The target was a Cyanovirin-N domain-containing protein from Cladorrhinum samala.

Target sequence: MKLSLGFTLGLAGLAQLAAADNGFKDSCNSDWYVEGGHYMIANCRRPDGSLVRTRMDLNLCMGRNTANGSLLGKQGGNAWNACTDLRKAGAASIGGSCLNGLGYWVYSTVDINQFIGNTNGYLSCYRQRAPTY

Starting nanobody, numbered sequentially along the chain: QVQLQESGGGLVQAGGSLRLSCAASGTLSSNRADGWYRQAPGKEREFVATIKRSGITDYADSVKGRFTISRDNAKNTVYLQMNSLKPEDTAVYYCAVLLRDPRRPNSGLSYWGQGTQVTVSS

Computed backbone of the complex, before any changes:
């Protein structure tokens, strides 16, 4: 069975637009990492296929639910301010321990593919693009 | 082994300011957060603000821009400056020292003050 080439091209074009603020794993190498602070380092493809080494301040992209302590995507969420031991936990996830509303540190993981994307080779979230690295 | 003493609560009209203080004594880990929590009548305790030893702060959305947490390391005292107070800020405010056990998620030692009443009238 063939899907039309136009349908496939349309989805690829729409996916590239949608991936501006999410979907980074579709066009960034899997060897991304968190540098000792709150920066994500990745190699991400431009539409022409070239790789860009890019660095994003994850405090612009993630926070926590202050009631239950769970990590989540949040514009300007400053996750590193009230969480500790934040590190890569899977192919597209970060885990760490965060303070909840009762003063306990609670471990959780979050799928960062849901809110981190690739805009022309640069990591992006919430309409903010990583600066040149 | 940590003792916390709060002060600075009271009655204030809406729009006013208060400064809470929390003096800590005893043995304190360098790997901790100091914080303020509050509990209004009929509600669960909620997070207000934290400060790490590095000076990094965090705030609940409801108080951002109005409240400022700070620490004087020489006095081992944590402060909460509360400006532009609203009736919704009425609560007992508790200071805390929050220690994490890295080997046991969801555990650790938390030390709490006795609480100080803040009442904001219309």
């Amino acid at each position: 069975m063939k899907l039309s080439l136009g349908f496939t091209l349309g989805l690829a074009g729409l996916a590239q637009l949608a991936a501006a603020d999410n979907g980074f794993k579709d066009s960034c190498n899997s060897d991304w990492y968190v540098e000792g602070g709150h920066y994500m380092i990745a190699n991400c493809r431009r539409p022409d296929g070239s790789l860009v080494r890019t660095r994003m301040d994850l405090n612009l992209c993630m926070g926590r639910n202050t009631a239950n302590g769970s990590l989540l995507g949040k514009q300007g969420g400053n996750a590193w301010n009230a969480c500790t031991d934040l590190r890569k936990a899977g192919a597209a996830s970060i885990g760490g321990s965060c303070l909840n509303g009762l003063g306990y540190w609670v471990y959780s993981t979050v799928d960062i593919n849901q809110f981190i994307g690739n805009t022309n080779g640069y990591l992006s979230c919430y309409r903010q693009r990583a600066p040149t690295y | 082994q940590v003792q916390l003493q709060e002060s600075g609560g009271g009655l204030v009209q809406a729009g006013g300011s208060l400064r809470l203080s929390c003096a800590a004594s005893g043995t304190l880990s360098s790997n901790r957060a100091d914080g303020w929590y509050r509990q209004a009548p009929g509600k669960e305790r909620e997070f207000v603000a934290t400060i790490k030893r590095s000076g990094i702060t965090d705030y609940a959305d409801s108080v951002k821009g109005r409240f400022t947490i700070s620490r004087d390391n020489a006095k081992n005292t944590v402060y909460l400056q509360m400006n532009s107070l609203k009736p919704e800020d009425t609560a007992v405010y508790y200071c805390a020292v929050l220690l994490r056990d890295p080997r046991r998620p969801n555990s650790g030692l938390s030390y709490w003050g006795q609480g100080t009443q803040v009442t904001v009238s219309s």

All structures and binding effects here are computed predictions that await testing by experiment.

The first variant combined L99V, R100P and G108R in the binder's CDR3. Leu99 had grazed the target's Trp105, Gly108 had no lasting contact, and Arg100 had rested on target Thr84 and Trp105 while forming a salt bridge with Asp85. Together, the swaps were a large loss for predicted binding. No reliable bound structure emerged. Losing the salt bridge or constraining the loop with proline may have contributed.

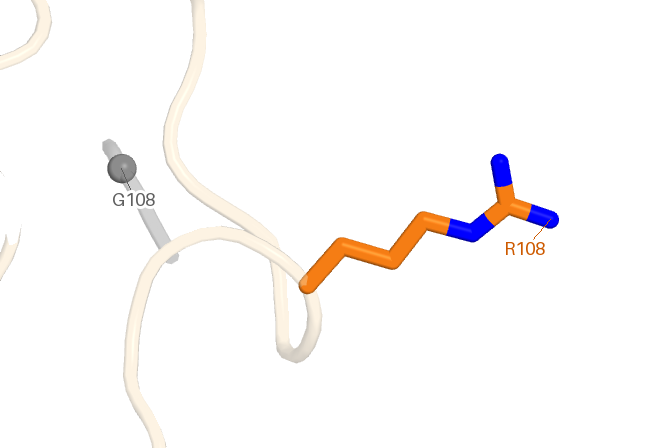
The G108R swap overlaid on the earlier design's pose, with the old side chain gray and the new one orange; target residues, blue elsewhere, are too distant to appear. Dashes in these pictures mark polar contacts in a single prediction; a bond that most other predictions lack is treated as absent in the text.

The next variant paired R32F in CDR1 with R104G in CDR3, replacing arginines that had no steady hold on the target. Relative to the starting design, it probably bound about the same. Phe32 settled against target Ala82, Leu99 and Trp105, while Gly104 stayed free. Binder Arg45 gained a hydrogen bond to the backbone of target Leu102, but binder Tyr37 lost its bond to target Asn100, and some packing disappeared elsewhere. Gains and losses may have cancelled, and neither swap was kept.

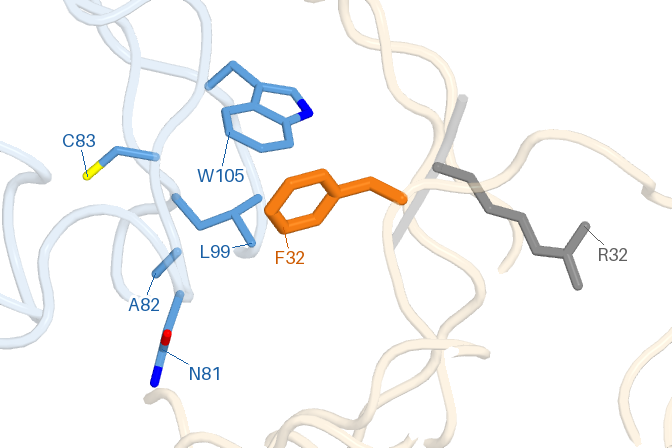
R32F beside target Asn81, Ala82, Cys83, Leu99 and Trp105.

K52R, R100L and N106Y came next. In CDR2, Lys52 had hydrogen-bonded to the target backbone at Trp80 and Cys83. Arg100 had paired with target Asp85, and Asn106 had brushed target Trp105, Val106 and Tyr107. The combination hurt predicted binding badly, leaving no dependable placement on the target. Arginine keeps lysine's charge, but its broader tip may have fitted the backbone oxygens poorly, and leucine could not preserve the salt bridge.

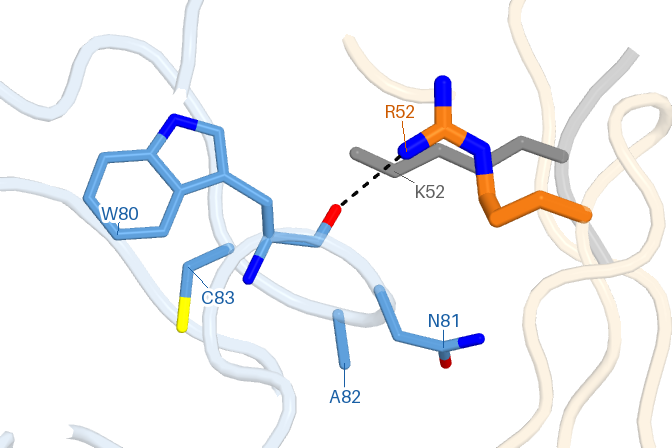
K52R with target Trp80, Asn81, Ala82 and Cys83.

Another variant carried D58L and L98Y. Binder Asp58 had formed a salt bridge with target Arg64 and leaned on Asn81 and Ala82, while binder Leu98 had lain against target Leu99 and Gly103. The complex was predicted to be far looser than with the starting design, and its geometry was uncertain. Leaving Arg64 without its partner was one plausible cost, and crowding by tyrosine another.

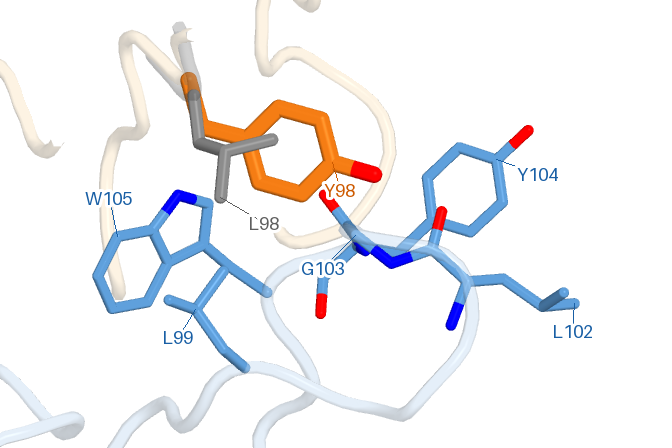
L98Y overlaid on the earlier design's pose, near target Leu99, Gly103 and Trp105.

L98F, R100Y and S107G all altered CDR3. Leu98 had touched target Leu99 and Gly103, Arg100 had engaged target Thr84, Asp85 and Trp105, and Ser107 had skimmed that tryptophan. The set amounted to a loss for computed binding. Phe98 reached Trp105 as well as its old partners, Tyr100 added target Ser97 and hydrogen-bonded to Asp85, and Gly107 still skimmed Trp105. However, binder Tyr37 and Trp112 lost their packing against target Gly103. The larger rings may have gained local contact at the framework's expense.

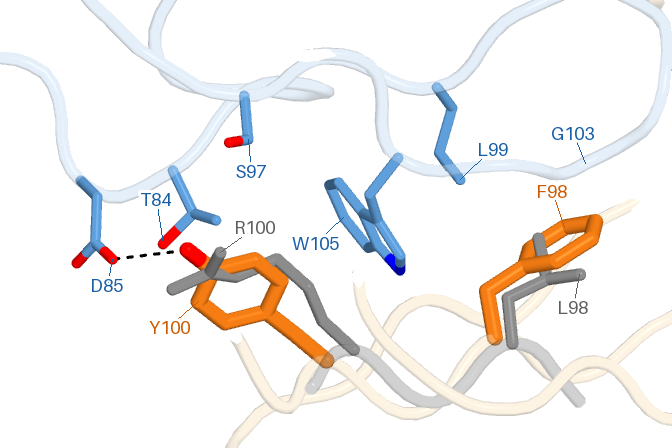
R100Y and L98F among target Thr84, Asp85, Ser97, Leu99, Gly103 and Trp105.

A33L and S110A replaced two small binder residues. Ala33 had rested on target Trp105, and Ser110 had hydrogen-bonded to the backbone of target Gly103. Relative to the starting design, this variant was expected to bind worse. Leu33 met the same tryptophan without finding new partners, Ala110 lost contact, and binder Asp58 left target Ala82. Removing the serine hydroxyl probably cost a bond that the extra bulk did not repay.

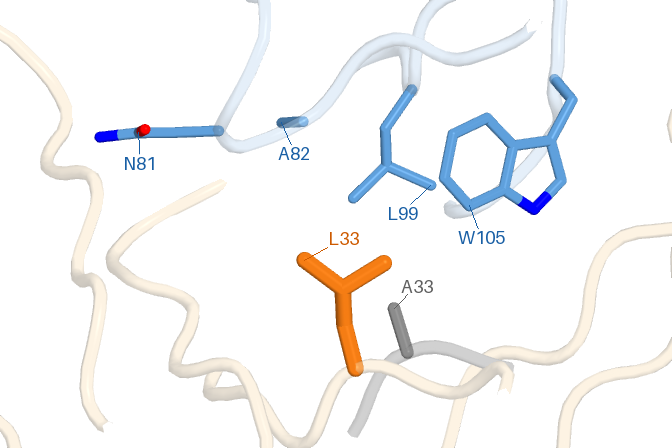
A33L beside target Asn81, Ala82, Leu99 and Trp105.

Then came D58N and L99D, at the binder aspartate that had paired with target Arg64 and the binder leucine that had grazed target Trp105. They greatly weakened predicted binding, and no credible complex was obtained. Asparagine resembles aspartate in shape but lacks its charge. Both variants that neutralized position 58 fared very poorly, suggesting that the salt bridge mattered, although each carried a second swap.

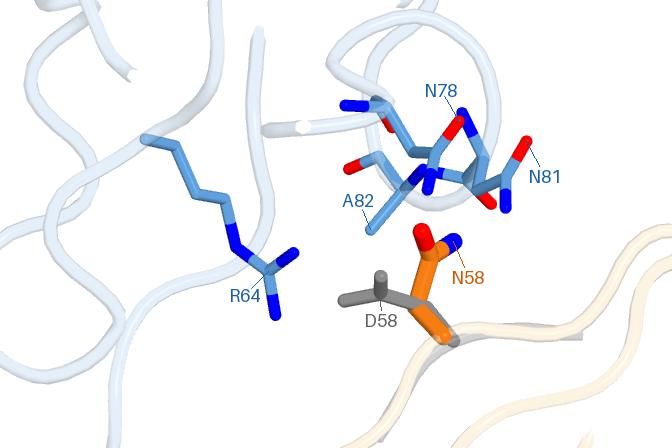
D58N overlaid on the earlier design's pose, with target Arg64, Asn78, Asn81 and Ala82.

R32F returned, now with D101P and G108N. None of the three original binder residues had touched the target consistently. The modelled complex was tighter than with the starting design, and this variant became the best design so far. Phe32 nestled among target Asn81, Ala82, Cys83, Leu99 and Trp105, Pro101 lay against target Thr84 and Trp105, and Asn108 remained free.

The binder also shifted. Its Arg45 hydrogen-bonded to the backbone of target Leu102, and its Tyr37 traded the bond to target Asn100 for packing on Leu102. Because R32F had brought no net gain alongside R104G, the benefit may have depended on phenylalanine and proline jointly covering the nonpolar surface around Trp105, though no swap was tested alone.

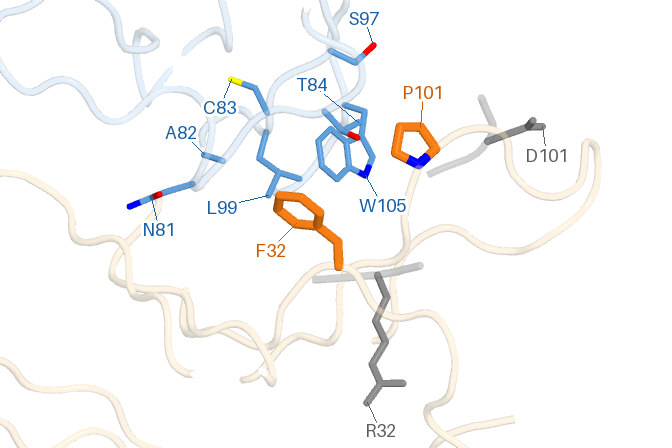
R32F and D101P with target Asn81, Ala82, Cys83, Thr84, Leu99 and Trp105.

On this new background, F32N and K52N were tried. Phe32 had occupied the patch between target Ala82, Leu99 and Trp105, while Lys52 had bonded to the backbone of target Trp80 and touched Asn81. The pair was a large loss for predicted binding, with no trustworthy bound arrangement. Asparagine was probably too polar to replace the ring, too short to replace the lysine, or both.

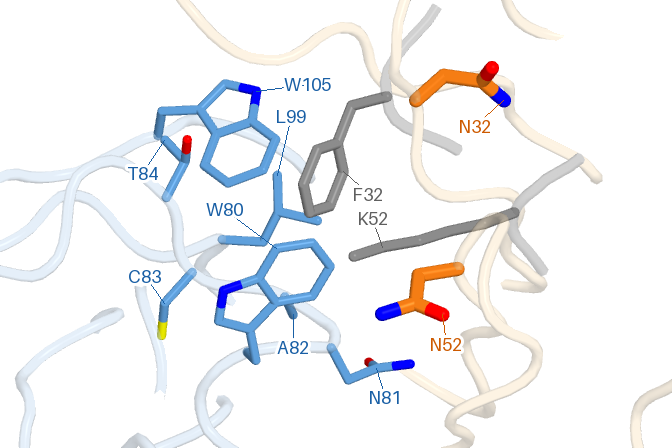
F32N and K52N near target Trp80, Asn81, Ala82, Leu99 and Trp105.

N31V and P102Y changed binder positions in CDR1 and CDR3 that had lacked steady target contacts. Relative to the best design so far, the variant was predicted to bind better, and both swaps were carried forward. Val31 remained free, and Tyr102 only brushed target Asp85. Binder Leu109 now rested on target Trp105, while binder Tyr37 left target Leu102. These contacts did not clearly explain the gain, which may have reflected altered loop shape.

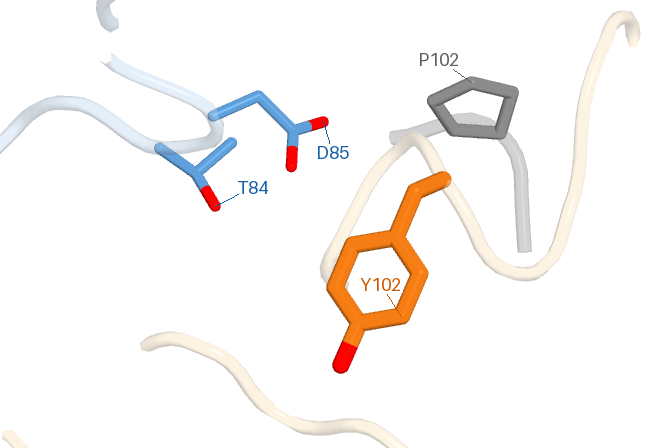
P102Y beside target Thr84 and Asp85.

The following variant combined R100Y, the reversion Y102P, and S110G. By now binder Arg100 had no steady partner, while Tyr102 and Ser110 only grazed target Asp85 and Gly103, respectively. The swaps left predicted binding essentially unchanged and were not kept. Tyr100 lightly touched target Thr84 and Trp105, and Pro102 and Gly110 made no lasting contact. These positions apparently contributed little directly, a reason not to credit Tyr102 alone for the preceding gain.

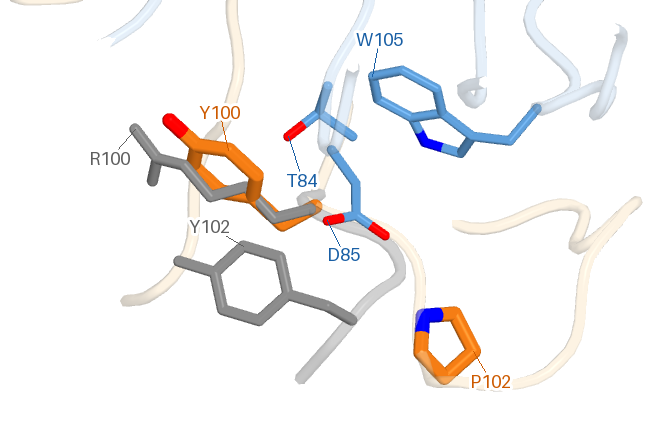
R100Y and Y102P with target Thr84, Asp85 and Trp105.

Y102P was then joined with L98P and P101A. Binder Leu98 had touched target Leu99, Pro101 had covered target Thr84 and Trp105, and Tyr102 had skimmed target Asp85. The complex was expected to be far looser than with the best design so far, and its structure could not be settled. Since Y102P had just been tolerated, the likelier causes were a backbone distorted by Pro98 or the loss of the Pro101 ring.

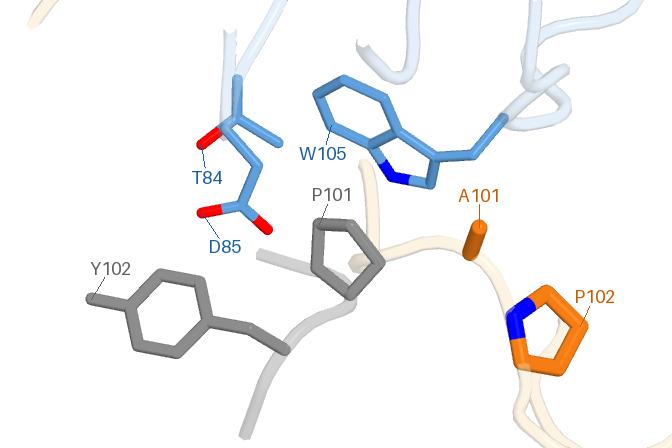
P101A and Y102P overlaid on the earlier design's pose, near target Thr84, Asp85 and Trp105.

K52M, T57I and P101Q spanned CDR2 and CDR3. Lys52 had bonded to target Trp80, the backbone of Thr57 had bonded to target Asn81, and Pro101 had lain on target Thr84 and Trp105. Computed binding suffered a large loss, and no convincing pose remained. Methionine cannot donate lysine's hydrogen bond, and glutamine lacks proline's rigidity, so either could have been responsible. Isoleucine could in principle have kept the backbone bond.

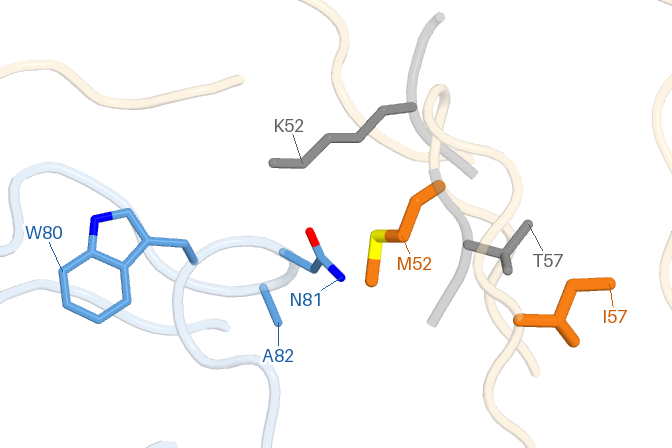
K52M and T57I beside target Trp80, Asn81 and Ala82.

F32Y and P101L replaced binder rings that had both rested on target Trp105, with Phe32 also covering target Asn81 to Cys83 and Leu99, and Pro101 meeting target Thr84. Relative to the best design so far, the variant was predicted to bind worse. Tyr32 hydrogen-bonded to the backbone of Asn81 and Cys83, and Leu101 kept proline's partners. Yet binder Arg45 let go of target Leu102, and binder Leu109 left Trp105. Accommodating the hydroxyl or the more flexible leucine may have unsettled these other contacts.

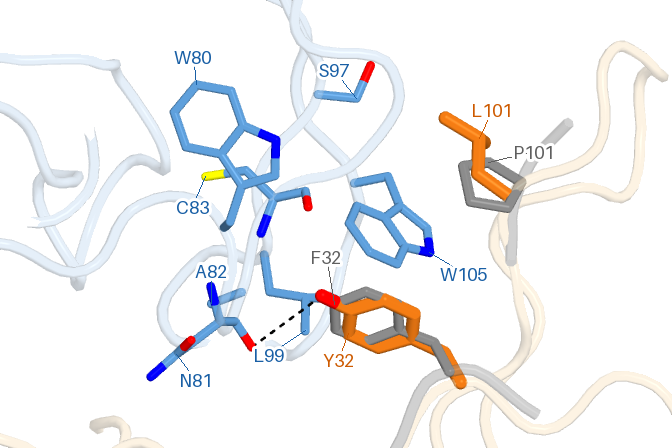
F32Y and P101L among target Asn81, Ala82, Cys83, Leu99 and Trp105.

A further variant brought together F32I, I56K and S110A. Phe32 had filled the patch beside target Trp105, Ile56 had leaned on target Asn81, and Ser110 had just reached target Gly103. The swaps severely hurt predicted binding, leaving the binder without a well-defined position. Branched isoleucine may have been a poor substitute for a flat ring, and lysine introduced charge where a nonpolar side chain had packed.

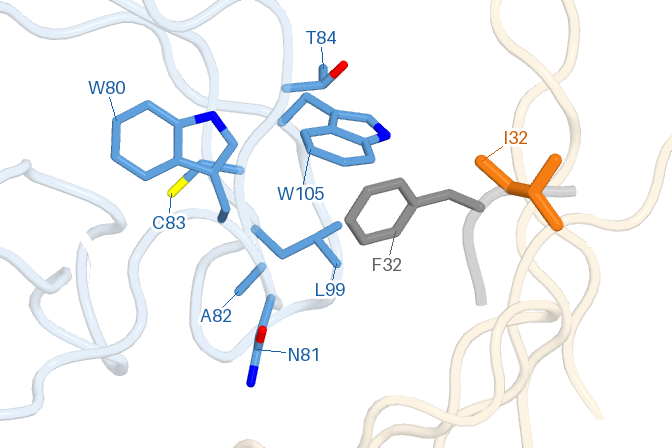
F32I overlaid on the earlier design's pose, with target Asn81, Ala82, Cys83, Leu99 and Trp105.

The best design overall carried N31V, R32F, D101P, P102Y and G108N. Its interface was modelled with confidence, and it was predicted to bind far better than the starting nanobody.

Final sequence: QVQLQESGGGLVQAGGSLRLSCAASGTLSSVFADGWYRQAPGKEREFVATIKRSGITDYADSVKGRFTISRDNAKNTVYLQMNSLKPEDTAVYYCAVLLRPYRRPNSNLSYWGQGTQVTVSS

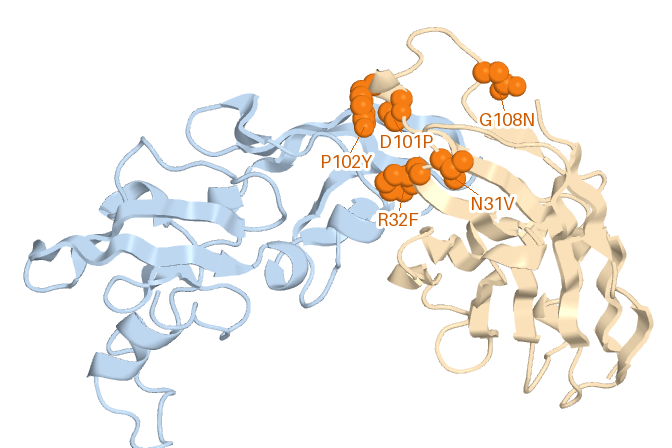
The whole final complex, with the target pale blue, the binder pale orange and the side chains changed from the start as orange spheres.

The predictions favored nonpolar cover around the target's Trp105 and Leu99, supplied by the binder's flat Phe32, rigid Pro101, Leu98 and Leu109. Alongside this, they favored keeping the binder's polar anchors: Lys52 to the backbone of target Trp80, Asp58 to target Arg64, and the Thr57 backbone to target Asn81, with Ile56 packed nearby. The unvaried framework completed the interface, with Tyr37, Arg45 and Trp112 along target Gly101 to Gly103, Phe47 on target Thr66, and Asp61 paired with target Lys74. Binder positions 100, 102 and 110 appeared more tolerant in the final design.

Because swaps always came in groups, the preferences at single positions remained inferences. Within that limit, the predictions favored avoiding a neutral residue at binder position 58, a larger ring or proline at 98, replacements for Phe32, Lys52 or Pro101, and added bulk that displaces existing contacts.